Interviewer: The target is a DUF4760 domain-containing protein from Enterobacterales: MSDSAYNIYSLAVSSLAFLLSVYTFFKSRKDIKFAQENASEALRLQHGTIELQIRTGITNARNTINNLTPILTPYLAKKQSGSLSAEESYSLDLLYKTYDSCIEDLLNQYDEACKKYIDGKVDRAMFKETYFHEIKNITSSQDLSSYYNLDATKYTSTLKVRDEWITK

The starting minibinder is: DRELIFLNFAMESDDEAVRESAYRLLNLALENGDDELVDRFLRSFAQSLENGMPFADDAIAFYRDLKPRNPRAKRRRRRSQ

Structure prediction before any mutation:
């Protein structure tokens, strides 16, 4: 067999191997890009689900507090006017215990939301835009300070988020 | 103080009827000369405005419509007088 025939076969095989390598490279990059897009889409859907759960939990807790308002209002009006009977005073004390429990539930919902923010389970910029004023209001409230100023407060995630947003 | 907590949450409610309940209770406190409740609320309200409270325009409008304190109602709530 002549050296020319061998050289032609060698060139043909090398050219085919090169073309297959180029094809494999582009297909691999296409497959990687497609997988990256699917992962990004799945992450975006997970964030949306968690963000809805947060908003729903906070809204439900606020609605529960609002439902107590018409029940409490007549007792508070009588207390303000000095006409609250002993029986009515006892009923008001029981309603206050329920009201305190509802407030604690709301603060727990905010703390759970802040924990998910810290853990990166939500879009951080959108969370701040949505909740900045809400978190600032509840943590700066003089009337709620007993919930946040305790040495062993259970709302530590809320305070961490507040501190991040105030100092930056 | 639970009365202040009630007023603050009610004024920030999405429900207008709930907000109006808070306005009525505060106005009743002012008419009765409950200076302690009114003064503590005004401090809390100023802080809430600074923090960007919801429905701030409605609350400011209510505050501007508050009647001046009645000197006789204020005296009726004092001890020894």
């Amino acid at each position: 067999m002549s050296d020319s025939a061998y050289n032609i076969y060698s060139l043909a095989v090398s050219s085919l191997a090169f073309l297959l390598s180029v094809y494999t490279f582009f297909k691999s990059r296409k497959d990687i890009k497609f997988a990256q897009e699917n992962a990004s889409e799945a992450l975006r859907l997970q964030h949306g689900t968690i963000e809805l759960q947060i908003r729903t939990g906070i809204t439900n807790a606020r609605n529960t507090i609002n439902n107590l308002t018409p029940i409490l209002t007549p007792y508070l009006a009588k207390k303000q006017s000095g006409s609250l009977s002993a029986e009515e005073s006892y009923s008001l004390d029981l309603l206050y215990k329920t009201y305190d429990s509802c407030i604690e539930d709301l603060l727990n919902q905010y703390d759970e939301a802040c924990k998910k923010y810290i853990d990166g389970k939500v879009d951080r910029a959108m969370f701040k835009e949505t909740y900045f004023h809400e978190i600032k209001n509840i943590t700066s409230s003089q009337d709620l300070s007993s919930y946040y100023n305790l040495d062993a407060t259970k709302y530590t995630s809320t305070l961490k988020v507040r501190d991040e947003w105030i100092t930056k | 103080d639970r009365e202040l907590i009630f007023l603050n949450f009610a004024m920030e409610s999405d429900d207008e009827a709930v907000r109006e309940s808070a306005y009525r209770l505060l106005n009743l406190a002012l008419e009765n000369g409950d200076d302690e409740l009114v003064d503590r609320f005004l401090r809390s309200f100023a802080q809430s405005l600074e923090n960007g409270m919801p429905f701030a325009d409605d609350a400011i409008a209510f505050y501007r419509d508050l009647k001046p304190r009645n000197p006789r109602a204020k005296r009726r709530r004092r001890r020894s007088q």

Designer: All the structures and binding changes we discuss are computed predictions, not experimental observations.

Interviewer: What does A10S do in the binder's first helix?

Designer: Predicted affinity is essentially unchanged. The alanine has no lasting contact with the target, while serine hydrogen-bonds to target T69, and binder N51 gains a hydrogen bond to target S140. These bonds may only repay the cost of displacing water. The starting design remains our reference, the best so far, on which each mutant is built.

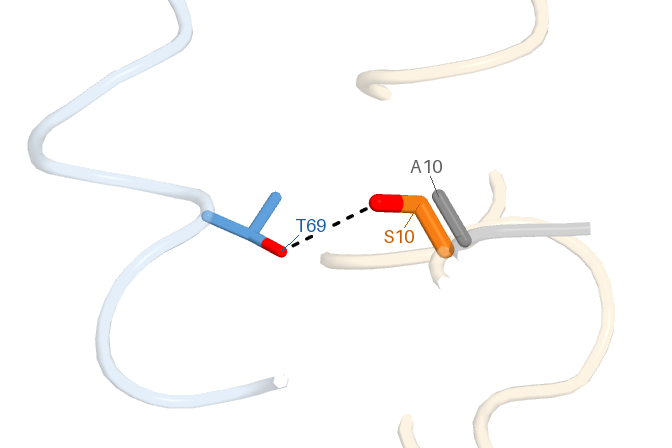
A10S beside target T69, with the old side chain gray, the new one orange and target residues blue. Each close-up shows one of several predicted models, with close polar atoms joined by dashes; the discussion ignores those that don't recur across predictions.

Interviewer: And R24Y, in the second helix?

Designer: This mutant is a better predicted binder. Arginine finds no steady partner, but tyrosine lies against target T73 and A77, and binder L25 now reaches both as well. The ring probably covers these small side chains well enough to outweigh a lost hydrogen bond between binder D34 and target Q80. R24Y joins the reference.

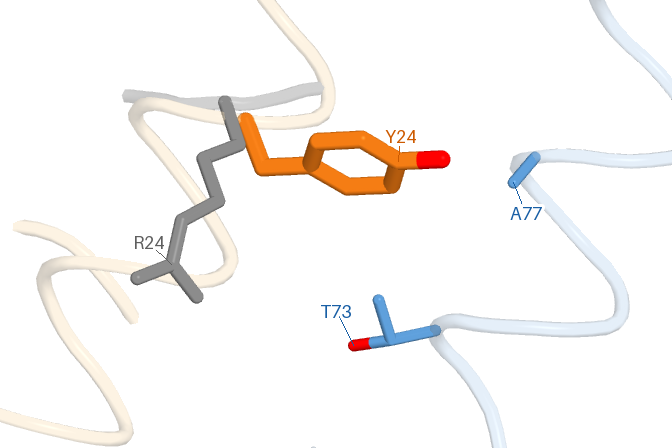
R24Y with target T73 and A77.

Interviewer: What about I5V, in the first helix?

Designer: The predicted effect is neutral. Valine, one carbon smaller, keeps the contacts with target D143 and L144 but loses I103, which suggests some tolerance for a shorter side chain. The reference keeps isoleucine.

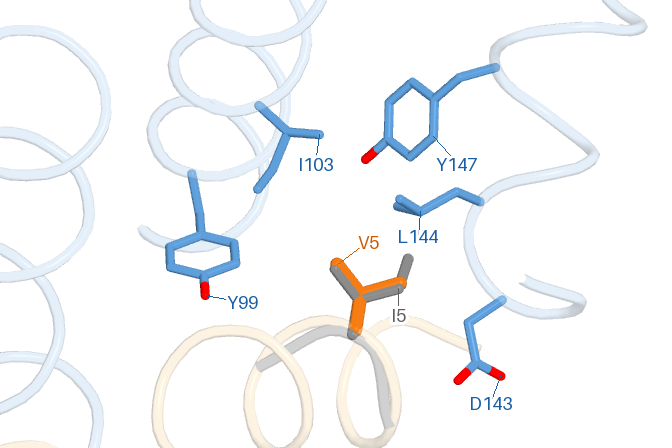
I5V with target Y99, I103, D143, L144 and Y147.

Interviewer: How do F6D and L25N fare together?

Designer: Predicted affinity decreases sharply, and no reliable binding arrangement emerges. In the reference, binder F6 rests against target T69, L72, L76 and Y99, while binder L25 covers target T73, L76 and A77. Small polar groups would be costly to bury on this largely hydrophobic surface, though either replacement could be responsible.

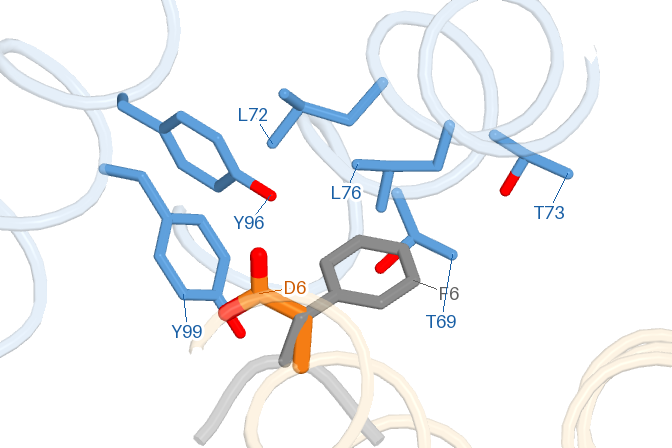
F6D laid onto the reference pose, near target T69, L72, L76 and Y99.

Interviewer: What happens with L28R, in the second helix?

Designer: It is expected to make little difference. Leucine touches target A77 and Q80. Arginine stays against A77 and hydrogen-bonds to its backbone and to Q80, but binder Y24 loses its own contact with target A77. Gains and losses may cancel, and the leucine stays.

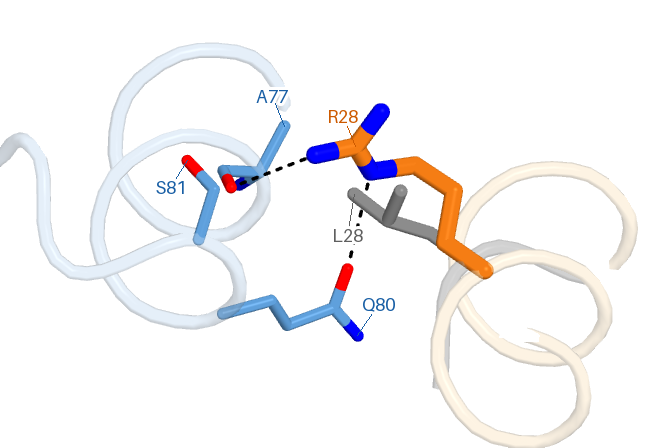
L28R with target A77, Q80 and S81.

Interviewer: Suppose the first helix takes R2M, I5F and F6L.

Designer: That gives a poorer predicted binder. Methionine keeps arginine's contact with target Y96 and adds Y99 and D100. Binder F5 adds target Y99 and a backbone hydrogen bond to target D143, while binder L6 meets the same residues as the ring it replaces. Binder F9 shifts from target I103 and L144 toward R62 and N66. The added contacts may come with a worse fit, but I can't single out one replacement.

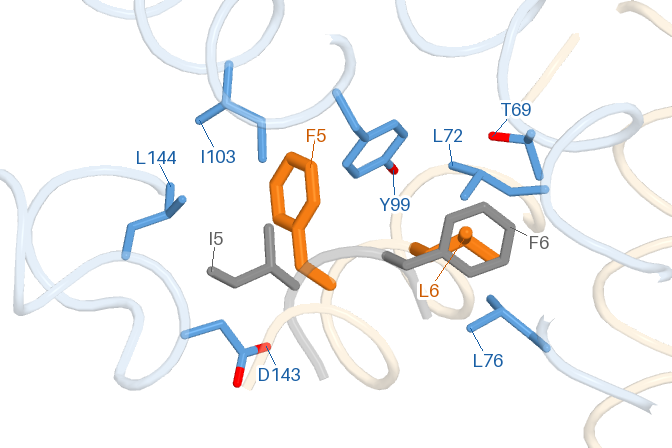
I5F and F6L with target T69, L72, L76, Y99, I103, D143 and L144.

Interviewer: And I5V with A10Y and L28I?

Designer: The predicted effect is strongly negative, leaving the binder's placement uncertain. I5V alone is neutral, so suspicion falls on the others or the combination. Tyrosine may be too bulky where alanine and serine fit, and the beta-branched isoleucine may sit less well than leucine against target A77 and Q80.

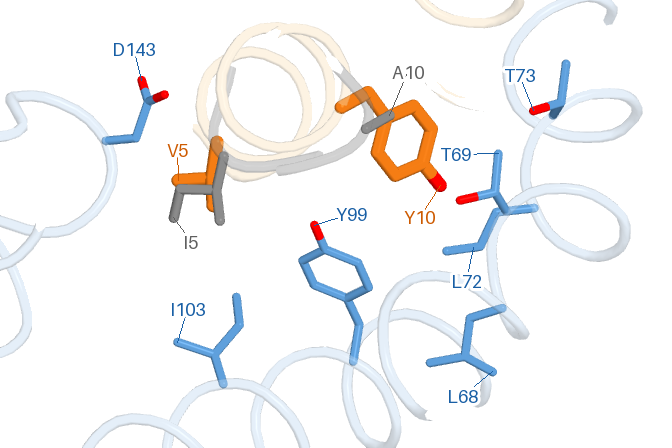
I5V and A10Y with target L68, T69, L72, T73, Y99, I103 and D143.

Interviewer: What comes of F6K plus F9L?

Designer: It is a much poorer predicted binder, with no dependable docked structure. Both rings occupy hydrophobic patches in the reference: binder F6 around target L72, L76 and Y99, and binder F9 on target I65, I103, L106 and L144. Leucine is still nonpolar, so burying lysine's charge seems the likelier problem, although this pair can't establish that.

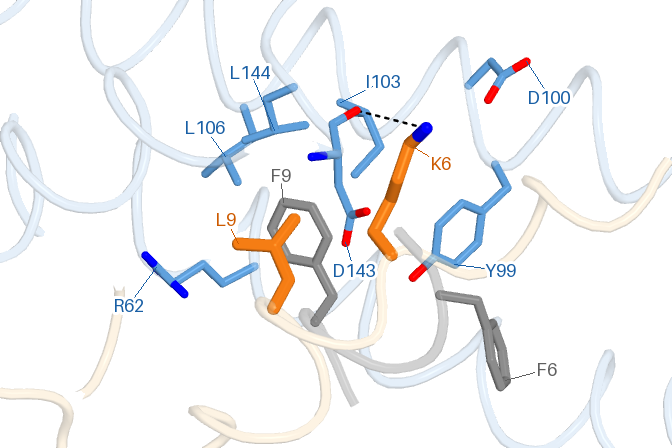
F6K and F9L with target R62, Y99, D100, I103, L106, D143 and L144.

Interviewer: How about F6H, E12D and L25Q?

Designer: These are expected to hurt badly, and the complex is too uncertain to read new contacts from. Histidine and glutamine bring polarity to positions that both touch target L76. Aspartate may also be too short to keep binder E12's hydrogen bond with target N137.

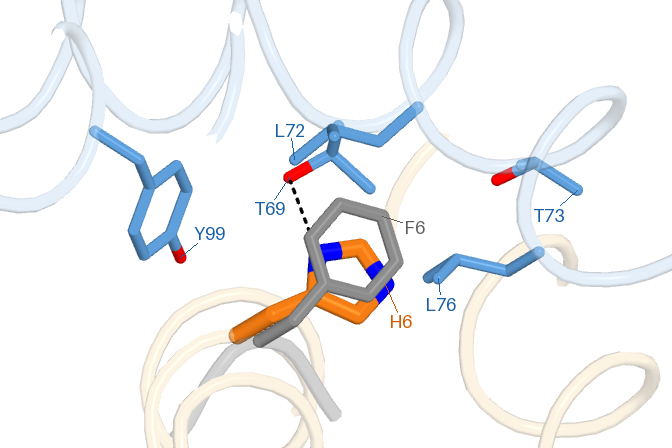
F6H with target T69, L72, T73, L76 and Y99.

Interviewer: What do E3L, L25R and N32I do?

Designer: Predicted affinity decreases greatly, with no convincing bound position. Binder E3 only grazes the target in the reference. However, L25R puts a charge where leucine meets target T73, L76 and A77, and isoleucine's side chain cannot reproduce binder N32's hydrogen bond to the backbone of target Q80. Any of these could contribute.

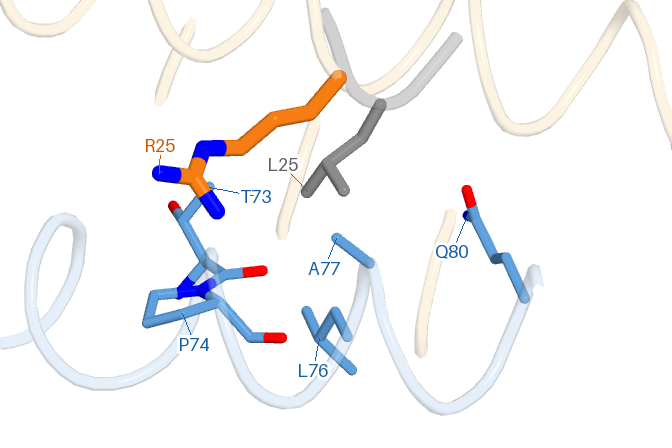
L25R laid onto the reference pose, near target T73, P74, L76, A77 and Q80.

Interviewer: And A29Q in the second helix with S44N in the third?

Designer: This mutant is a far poorer predicted binder and has no well-defined pose. In the reference, binder A29 just brushes target Q80, and binder S44 hydrogen-bonds to target D143. Both replacements are larger, so crowding is possible, but those contacts don't explain so large a drop.

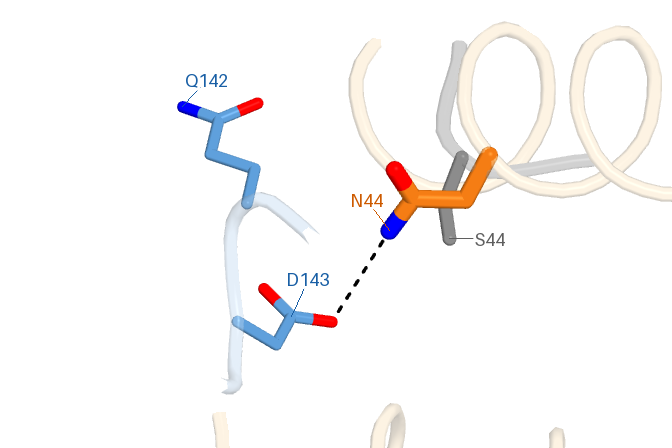
S44N with target Q142 and D143.

Interviewer: What about E3F, Y24A and S48A?

Designer: The predicted effect is negative. Phenylalanine settles against target L76 and Q80, which glutamate only skims. But Y24A gives up the packing on target T73 and A77, and S48A removes a hydrogen bond to target N137. Among other shifts, binder E12 and R40 gain salt bridges to target R62 and D143, apparently without compensating. Losing the tyrosine plausibly matters, given the R24Y result.

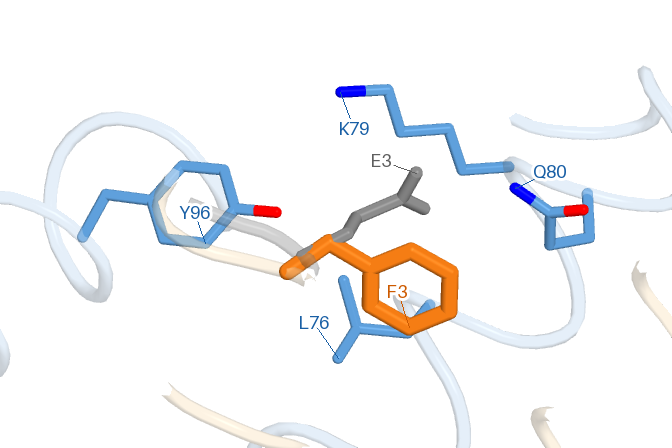
E3F with target L76, K79, Q80 and Y96.

Interviewer: How does the combination of I5V, F9Q and A10S fare?

Designer: Predicted affinity increases. Valine touches target I103 and D143 but loses L144, glutamine keeps only target I103 from the ring's hydrophobic patch, and serine lightly brushes target T69. Binder N8 now packs against target D143 as binder S44 loses its hydrogen bond there, and binder D34 regains its bond to target Q80.

The thinner packing doesn't readily explain the gain. I5V and A10S are each neutral alone, which hints at F9Q or a joint effect. All three enter the reference.

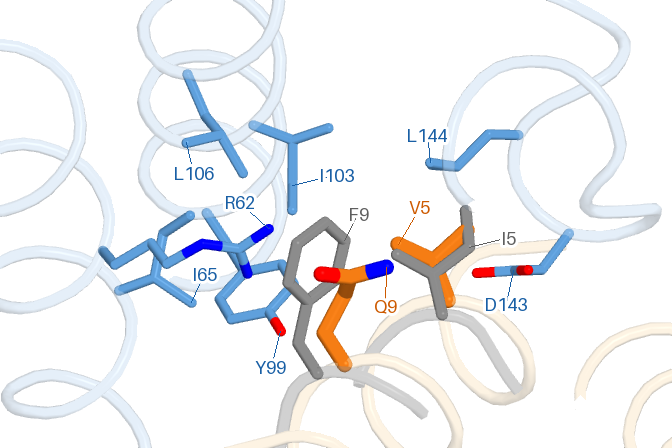
F9Q and I5V with target R62, I65, Y99, I103, L106, D143 and L144.

Interviewer: What happens with N32A and R43A?

Designer: The pair is expected to hurt. Binder A32 loses asparagine's hydrogen bond to the backbone of target Q80 and scarcely reaches that residue, and binder D34's bond to it goes too. In the third helix, R43A removes a faint contact with target Q142. Either replacement might account for the decline, and the reference stands.

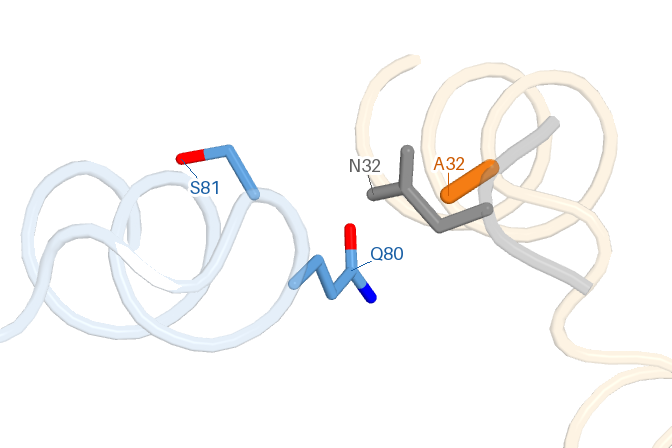
N32A with target Q80 and S81.

Interviewer: And N32A with F55L?

Designer: The predicted effect is positive, and both replacements join the reference. The same hydrogen bonds to target Q80 disappear, but alanine now sits against it. Binder position 55, in a loop, has no sustained target contact with either side chain. Meanwhile, binder S48 and N51 gain hydrogen bonds to target N137, and N51 also to target S140. F55L may act indirectly by repositioning the third helix. Since N32A appears in mutants with opposite outcomes, its own contribution is unresolved.

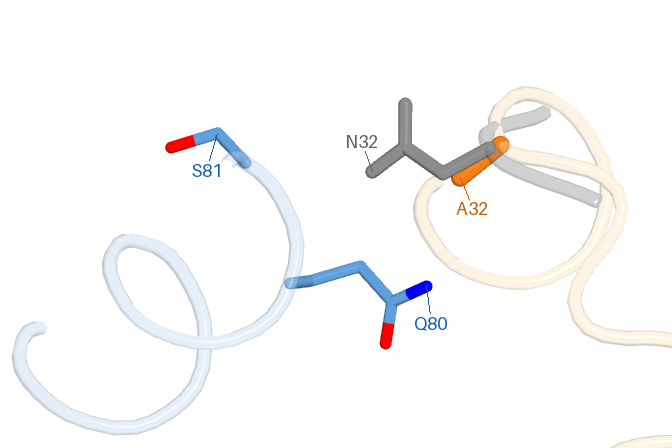
N32A with target Q80 and S81.

Interviewer: Which design is best overall?

Designer: The one carrying I5V, F9Q, A10S, R24Y, N32A and F55L, a far better predicted binder than the start: DRELVFLNQSMESDDEAVRESAYYLLNLALEAGDDELVDRFLRSFAQSLENGMPLADDAIAFYRDLKPRNPRAKRRRRRSQ

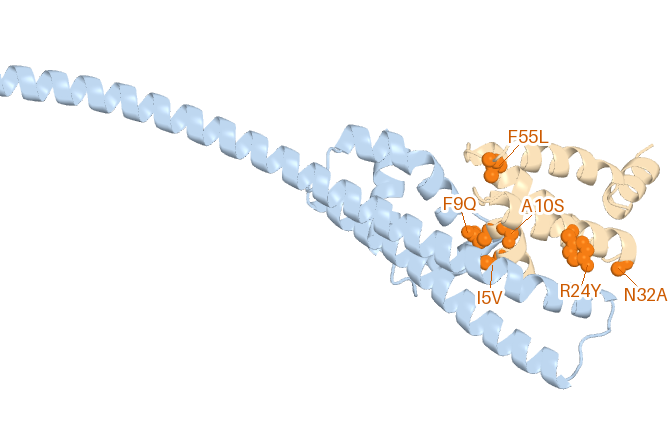
The final complex, with the target pale blue, the binder pale orange and side chains that differ from the start as orange spheres.

Interviewer: So what does this target want from a binder?

Designer: The predictions favor hydrophobic coverage of the target helix running from T69 to A77. That means phenylalanine at binder position 6, which also reaches target Y99, leucine at 25, and tyrosine at 24, the only replacement shown to help on its own in these predictions. Near target I103, binder position 5 accepts valine or isoleucine, and position 9 can be glutamine, at least alongside V5 and S10. Polar contacts complete the modelled interface: binder R2 and E3 pair with target D100 and K79, while binder E12, Q47, S48 and N51 hydrogen-bond around target N137 and S140.

The predictions disfavor mutants with charged or polar side chains at binder positions 6 and 25, and possibly extra bulk at 10, 29 and 44, though all that evidence comes from combined replacements. Simply adding hydrogen bonds, as A10S and L28R do, brings no predicted gain.